# Mutating a minibinder against an Actinoalloteichus polyketide cyclase / dehydrase and lipid transport protein

Target sequence: MSGANSVAAEWISYLDSQAVELSVEVAAERIALVGGRSDVAAAVRVEVARTDTADLLDMLGRGRFLDLPAVQDGEPRRLRLERQATGVEVAVLRLRHDDLVARWLVAARYVPALLAALRNALTELDTREALAGLEVS

Starting minibinder: MRPEELYLYSYAIEKSAEYAFARGYRIIDMEPDEDNPTAVTFILKSPEGRRYRLYFDGGRIREVEEIEAQ

Computed backbone of the complex, before any changes:
């Protein structure tokens, strides 16, 4: 079923945290995570390759740490996940000095929903690729 | 975790991420060493799926060796 695949999360900054939605989107050969603050004009959209998503699923299931190549705003970034006592922290980092672009906390009770959203997005992506292949033939 | 161990942990992550980025590797796991409390091991994965163990201790990468995929 298509539609918004999103979960509640907290955007973490130095002095504050704020409730946001963290959404999963499908792109060409990539999956994106999109999270925004309701009081800020721009959301952060980070993409990872389809071939890296198995590790992302493993991390959300039971992993402790993950650091993947990613793209945000056309620039190379890192997508880093770290399991905390309260949930999974998801960070988008610049390559040098691990400078933070965005940091979200997904509470443990919402992690299964994020995992499901990723699986749905992968199914959608694989369906799009299969249909595209039929059109060429 | 002791404060000095936390400090080394952050630095270990930074240096291991630099190592991985330079080679196109992903970091897919991080394991504190059971025998040496100041050491940490990272499990790396190449784009082709080859796995490596990176052993970090004393503020530097000590060993990197290929391991079997799990």
């Amino acid at each position: 079923m298509s539609g918004a695949n999103s979960v509640a999360a907290e955007w973490i900054s130095y002095l504050d945290s704020q409730a946001v939605e963290l959404s999963v989107e499908v792109a060409a050969e990539r999956i994106a995570l999109v999270g925004g603050r309701s009081d800020v004009a721009a959301a952060v959209r980070v993409e990872v390759a389809r071939t890296d998503t198995a590790d992302l699923l493993d991390m959300l299931g039971r992993g402790r740490f993950l650091d993947l190549p990613a793209v945000q705003d056309g620039e190379p970034r890192r997508l880093r996940l770290e399991r905390q006592a309260t949930g999974v922290e998801v960070a988008v980092l610049r390559l040098r000095h691990d400078d933070l672009v965005a940091r979200w906390l997904v509470a443990a009770r919402y992690v299964p929903a994020l995992l499901a959203a990723l699986r749905n997005a992968l199914t959608e992506l694989d369906t799009r690729e299969a249909l595209a292949g039929l059109e060429v033939s | 975790m002791r404060p000095e161990e936390l400090y080394l942990y952050s630095y270990a992550i930074e240096k291991s991420a630099e190592y991985a980025f330079a080679r196109g590797y992903r970091i897919i796991d991080m394991e504190p060493d059971e025998d040496n409390p100041t050491a940490v091991t990272f499990i790396l994965k190449s784009p082709e799926g080859r796995r490596y163990r990176l052993y970090f201790d004393g503020g530097r990468i000590r060993e990197v060796e290929e391991i079997e995929a799990q």

All structures here are models, and the effects on binding were predicted from them rather than measured.

## 1. I13->W

I13->W was predicted to diminish binding sharply compared with the starting design, the first reference. Isoleucine in the binder's first helix rested against target F65. Tryptophan kept that contact and reached target R80, but the pose shifted, pulling binder F21 off target L95 and binder I28 off target D55. The indole was probably too bulky for this spot.

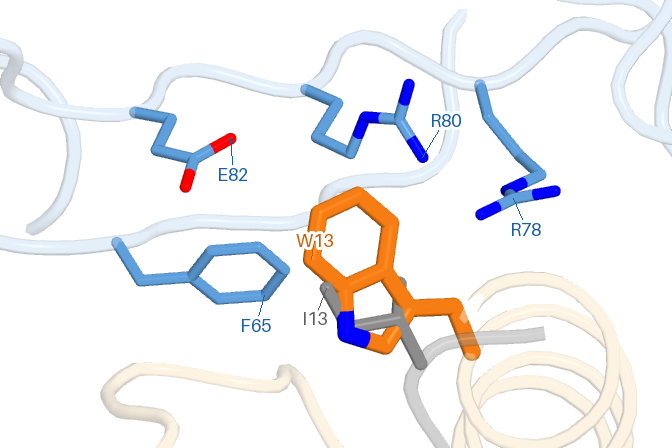
I13->W near target F65, R78, R80 and E82, with the old side chain gray, the new one orange and target residues blue. Each close-up shows one of several predicted models, with close polar atoms joined by dashes; the text goes by what most predictions agree on, which may be fewer bonds.

## 2. R26->M

Predicted affinity fell with R26->M. Arginine, on the binder's first strand, lay against target L68 and P69 and formed a salt bridge with D52. Methionine kept the nonpolar contacts, but could only touch the target's acidic D52 and D55 without pairing with their charge, a likely reason for the loss.

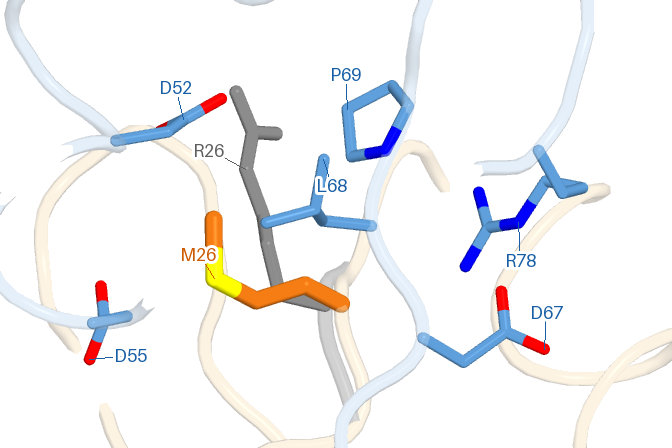
R26->M beside target D52, D55, L68 and P69.

## 3. Y9->K

Y9->K was predicted to boost binding. Tyrosine in the first helix had made no lasting contact, whereas the long, positive lysine formed a salt bridge with target E82, which plausibly explains the gain. Binder F21 also picked up target R78, while binder I28 eased away from target D55. This mutant became the reference.

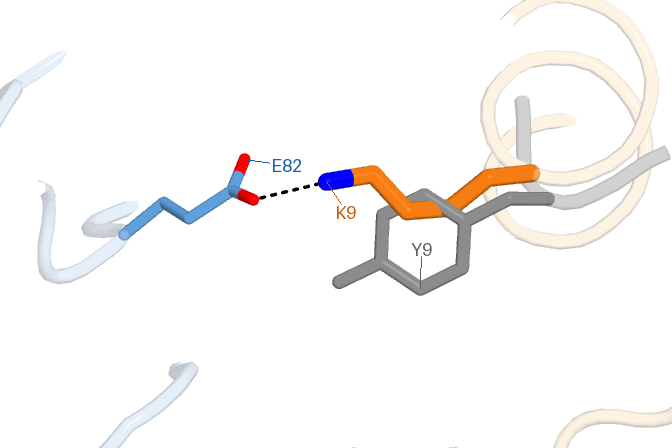
Y9->K and target E82.

## 4. I28->E

With I28->E, predicted affinity dropped steeply. The first-strand isoleucine only grazed target D55, F65 and L66, and the mutant could not be placed reliably on the target. A carboxylate would likely be unwelcome between an aspartate and two hydrophobic residues, though no dependable pose confirmed this.

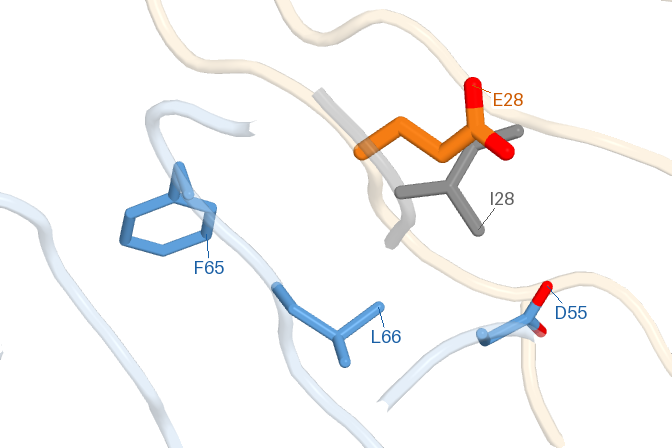
I28->E near target D55, F65 and L66.

## 5. M30->L

M30->L was predicted to weaken binding. Both side chains lay against target F65 from the first strand, so the contacts did not explain the difference. Flexible, unbranched methionine may simply fit the ring better.

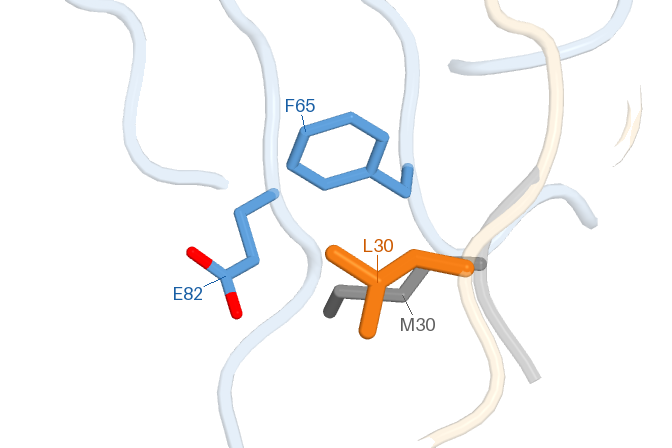
M30->L with target F65 and E82.

## 6. R26->M + D29->L

The pair R26->M + D29->L lowered predicted affinity. Methionine gave up the salt bridge to target D52 and the contact with P69. Further along the strand, leucine lost aspartate's salt bridge to target R64 and merely brushed F65, and binder E31 let go of R64 too. These lost charge pairs probably mattered, but their shares could not be separated.

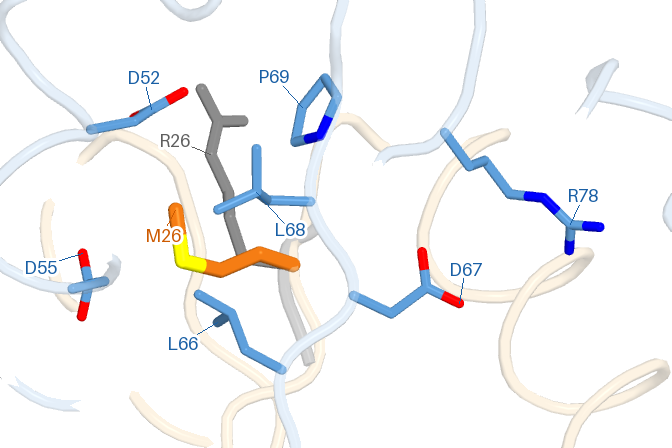
R26->M near target D52, D55, L68 and P69.

## 7. K9->R + R26->E

K9->R + R26->E was predicted to weaken binding severely, and no trustworthy pose emerged. In the reference, these positions paired with target E82 and D52. Arginine preserved the charge at position 9, while glutamate reversed it at 26, near target D52 and D55. Repulsion there was the likelier cause, although neither mutation was tested alone.

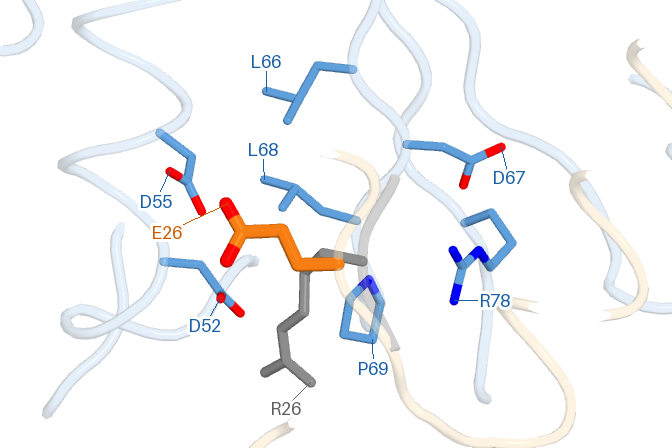
R26->E laid onto the reference's pose, near target D52, D55, L68 and P69.

## 8. D29->E

Predicted affinity fell a long way with D29->E. Despite keeping the charge, glutamate lost aspartate's salt bridge to target R64 and only skimmed F65. Binder E31 also lost R64, while binder S10 gained a contact with target D98. One extra methylene apparently upset the pairing, suggesting that length matters here as well as charge.

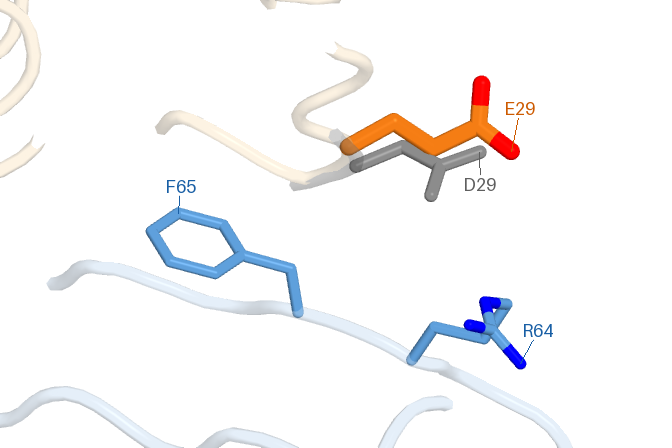
D29->E beside target R64 and F65.

## 9. R26->M + E31->A

R26->M + E31->A left predicted affinity about level. Methionine again touched target D52, D55, L68 and P69 with no salt bridge, and alanine, on the same strand, gave up glutamate's bridge to target R64. Since R26->M alone had been unfavorable on the starting design, E31->A may have compensated, but the contacts did not show how. The reference was kept.

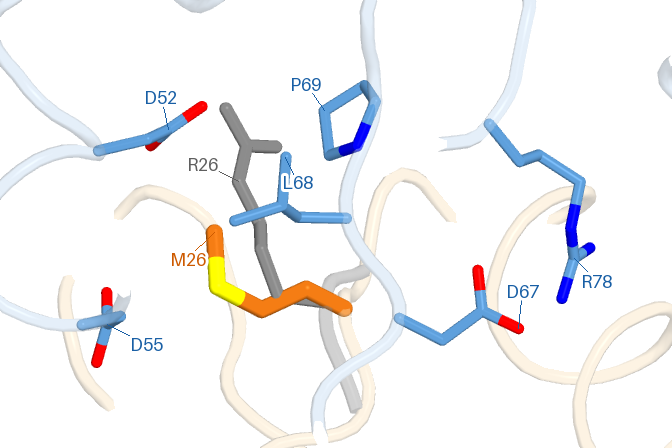
R26->M with target D52, D55, L68 and P69.

## 10. A20->L

A20->L was predicted to diminish binding greatly. The first-helix alanine had just reached target R78, and leucine found no stable partner. Binder E18 gained target L95 and a salt bridge to R96, but binder K9 lost target E82 and binder I13 lost target F65. The larger side chain may have unseated the helix.

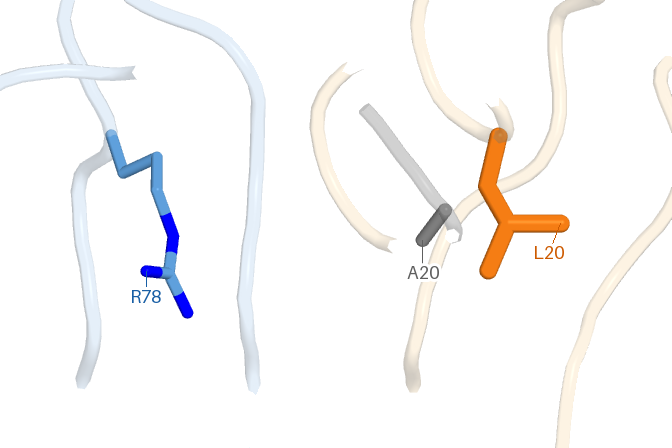
A20->L next to target R78.

## 11. R26->W

R26->W brought a large fall in predicted affinity. Tryptophan covered target D52, L68 and P69 and hydrogen-bonded to D55, but could not replace the salt bridge. Nearby, binder D29 traded its bridge to target R64 for hydrogen bonds to the target backbone, and binder I27 stopped resting against target D67. Lost charge and added bulk probably both contributed.

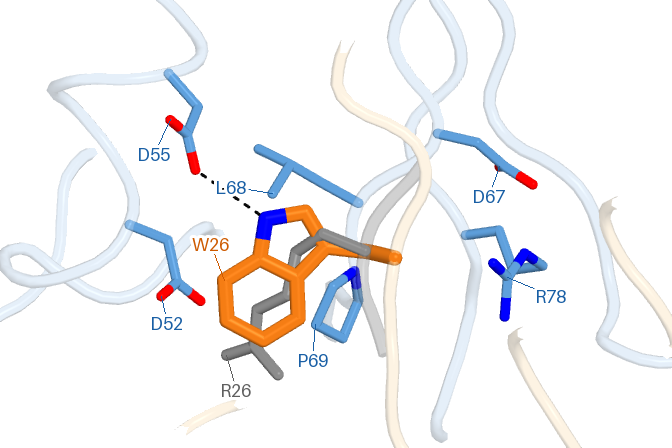
R26->W among target D52, D55, L68 and P69.

## 12. E18->L + P47->L

Predicted binding was essentially unchanged by E18->L + P47->L. In the first helix, leucine 18 reached target L95 and R96, where glutamate had made no consistent contact. Loop position 47 stayed clear of the target with either residue. The added contacts brought no net benefit, and neither mutation was kept.

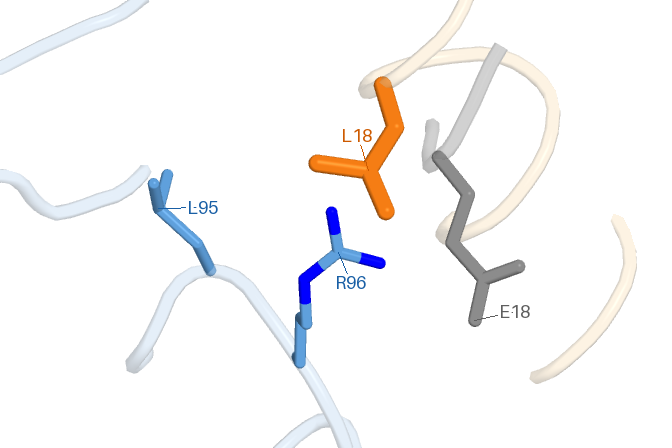
E18->L near target L95 and R96.

## 13. F21->S + E31->V

F21->S + E31->V was predicted to strengthen binding. Phenylalanine in the first helix had leaned on target R78 and L95. Serine gave up L95 but stayed against R78 and hydrogen-bonded to it, while valine 31 dropped the salt bridge to target R64. A small hydroxyl may suit the arginine better than a ring, but neither mutation could be credited alone. Both joined Y9->K in the new reference.

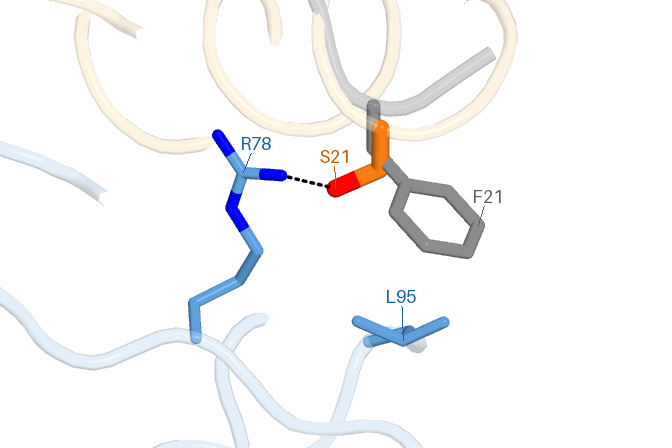
F21->S with target R78 and L95.

## 14. E18->D

E18->D made little difference to predicted affinity. Glutamate had only brushed target L95 and H97, and aspartate sat near the like charge of target D98. Any repulsion seemed minor at this peripheral helix position, and the reference stayed as it was.

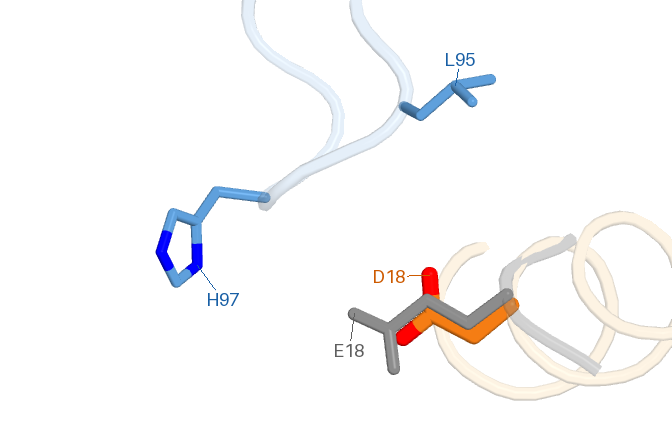
E18->D near target L95 and H97.

## 15. I13->L + D29->L

For I13->L + D29->L, predicted affinity plunged and the model gave no reliable pose. Isoleucine had rested on target F65 and R80, and aspartate had paired with target R64. Reshaping the first contact and removing the charge from the second could each have done damage.

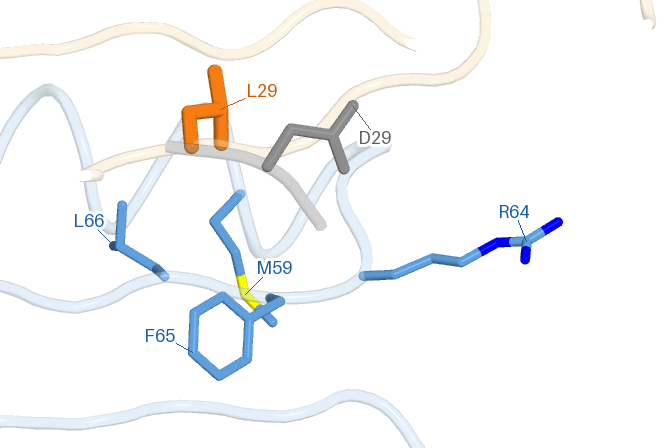
D29->L near target M59, R64, F65 and L66.

## 16. A69->P

A69->P was predicted to leave binding much the same. This loop position near the binder's C-terminus made no sustained target contact as alanine or proline, so there was little to alter. The mutation was not carried forward.

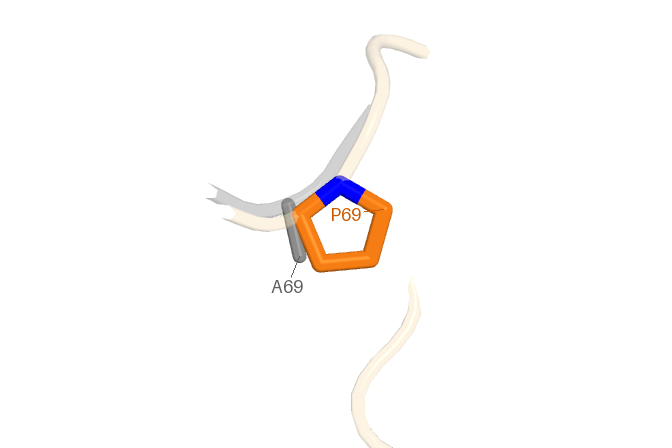
A69->P, with no target residue close enough to draw.

## 17. R26->Y + M30->F

R26->Y + M30->F was predicted to diminish binding heavily. Tyrosine hydrogen-bonded to target D52 and D55 and touched L66, L68 and P69, but had no charge for a salt bridge. Phenylalanine retained methionine's contact with target F65 and its backbone hydrogen bond to R64. Meanwhile, binder I13 lost target R80 and binder E14 lost target H97 and D98, so the two rings on the strand may have displaced the helix.

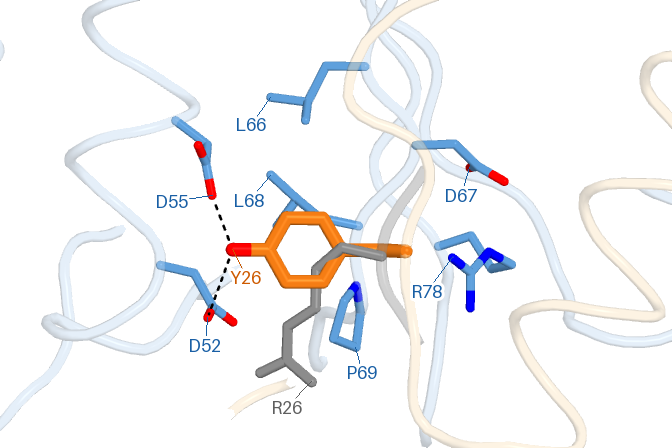
R26->Y among target D52, D55, L66, L68 and P69.

## 18. R26->V + D29->I

Predicted affinity fell sharply with R26->V + D29->I. Short valine reached only target L68, losing D52 and P69, and isoleucine lost target R64 without finding another partner. Binder S21 also no longer nestled against target R78. Although both new residues suit a strand, that apparently could not make up for the missing salt bridges.

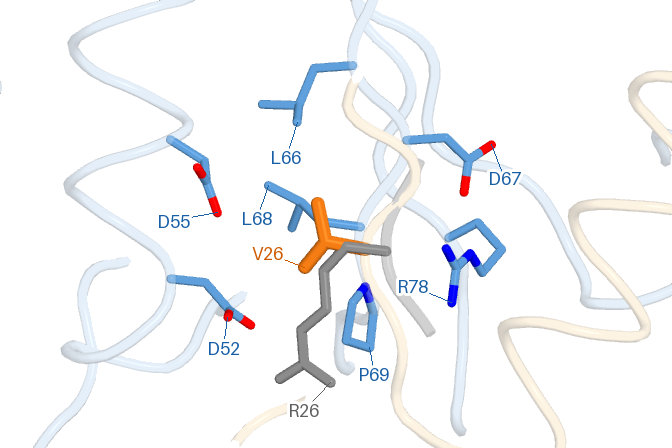
R26->V near target D52, D55, L68 and P69.

## 19. E14->R + D29->S

E14->R + D29->S was predicted to weaken binding. Arginine in the first helix touched target H97 and D98 as glutamate had, forming no salt bridge despite its complementary charge. Serine lost the bridge to target R64, and binder S21 lost its close fit against target R78. Given the other substitutions at 29, serine was the likelier cause, though it was not tested alone.

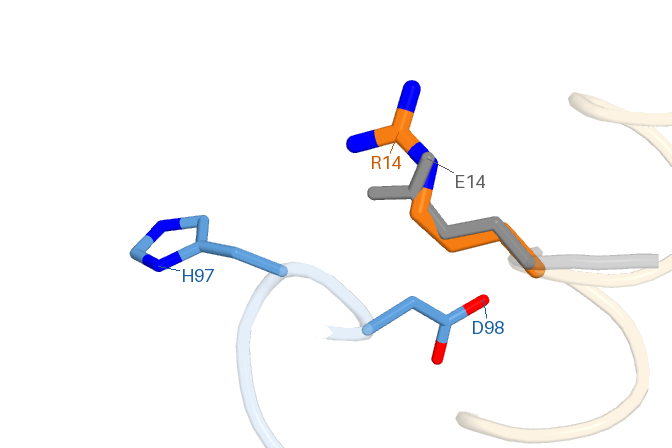
E14->R beside target H97 and D98.

## What the predictions favor at this site

The best design was mutant 13, carrying Y9->K + F21->S + E31->V, with a confidently modelled interface and higher predicted affinity than the start.

Final sequence: MRPEELYLKSYAIEKSAEYASARGYRIIDMVPDEDNPTAVTFILKSPEGRRYRLYFDGGRIREVEEIEAQ

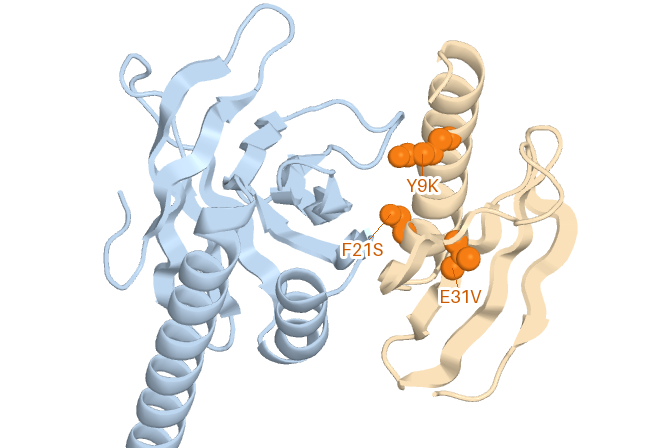
The final complex, with the target pale blue, the binder pale orange and side chains that differ from the start as orange spheres.

The predictions favor a binder strand that runs along the target's R64 to P69 stretch, with backbone hydrogen bonds from binder I27 to target D67 and from binder M30 to target R64. Target F65 is the hydrophobic center, met by binder I13, I27 and M30. Medium-sized nonpolar side chains suit it, and even leucine at 30 was predicted to weaken binding.

Around that center, the models favor matched charges: binder K9 for target E82, binder R26 for target D52, binder K45 (never varied) for target D55, and specifically aspartate at binder position 29 for target R64. Near target R78, they favor a small residue at binder position 20 and accept serine at 21, which succeeded together with valine at 31. Binder positions 18, 47 and 69 looked tolerant of the changes tried.

The predictions argue against extra bulk at 13 or 20, aromatic rings at 26, and acidic side chains at 26 or 28, near the target's D52 and D55. Extra contacts gained at the expense of the established salt bridges did not raise predicted affinity.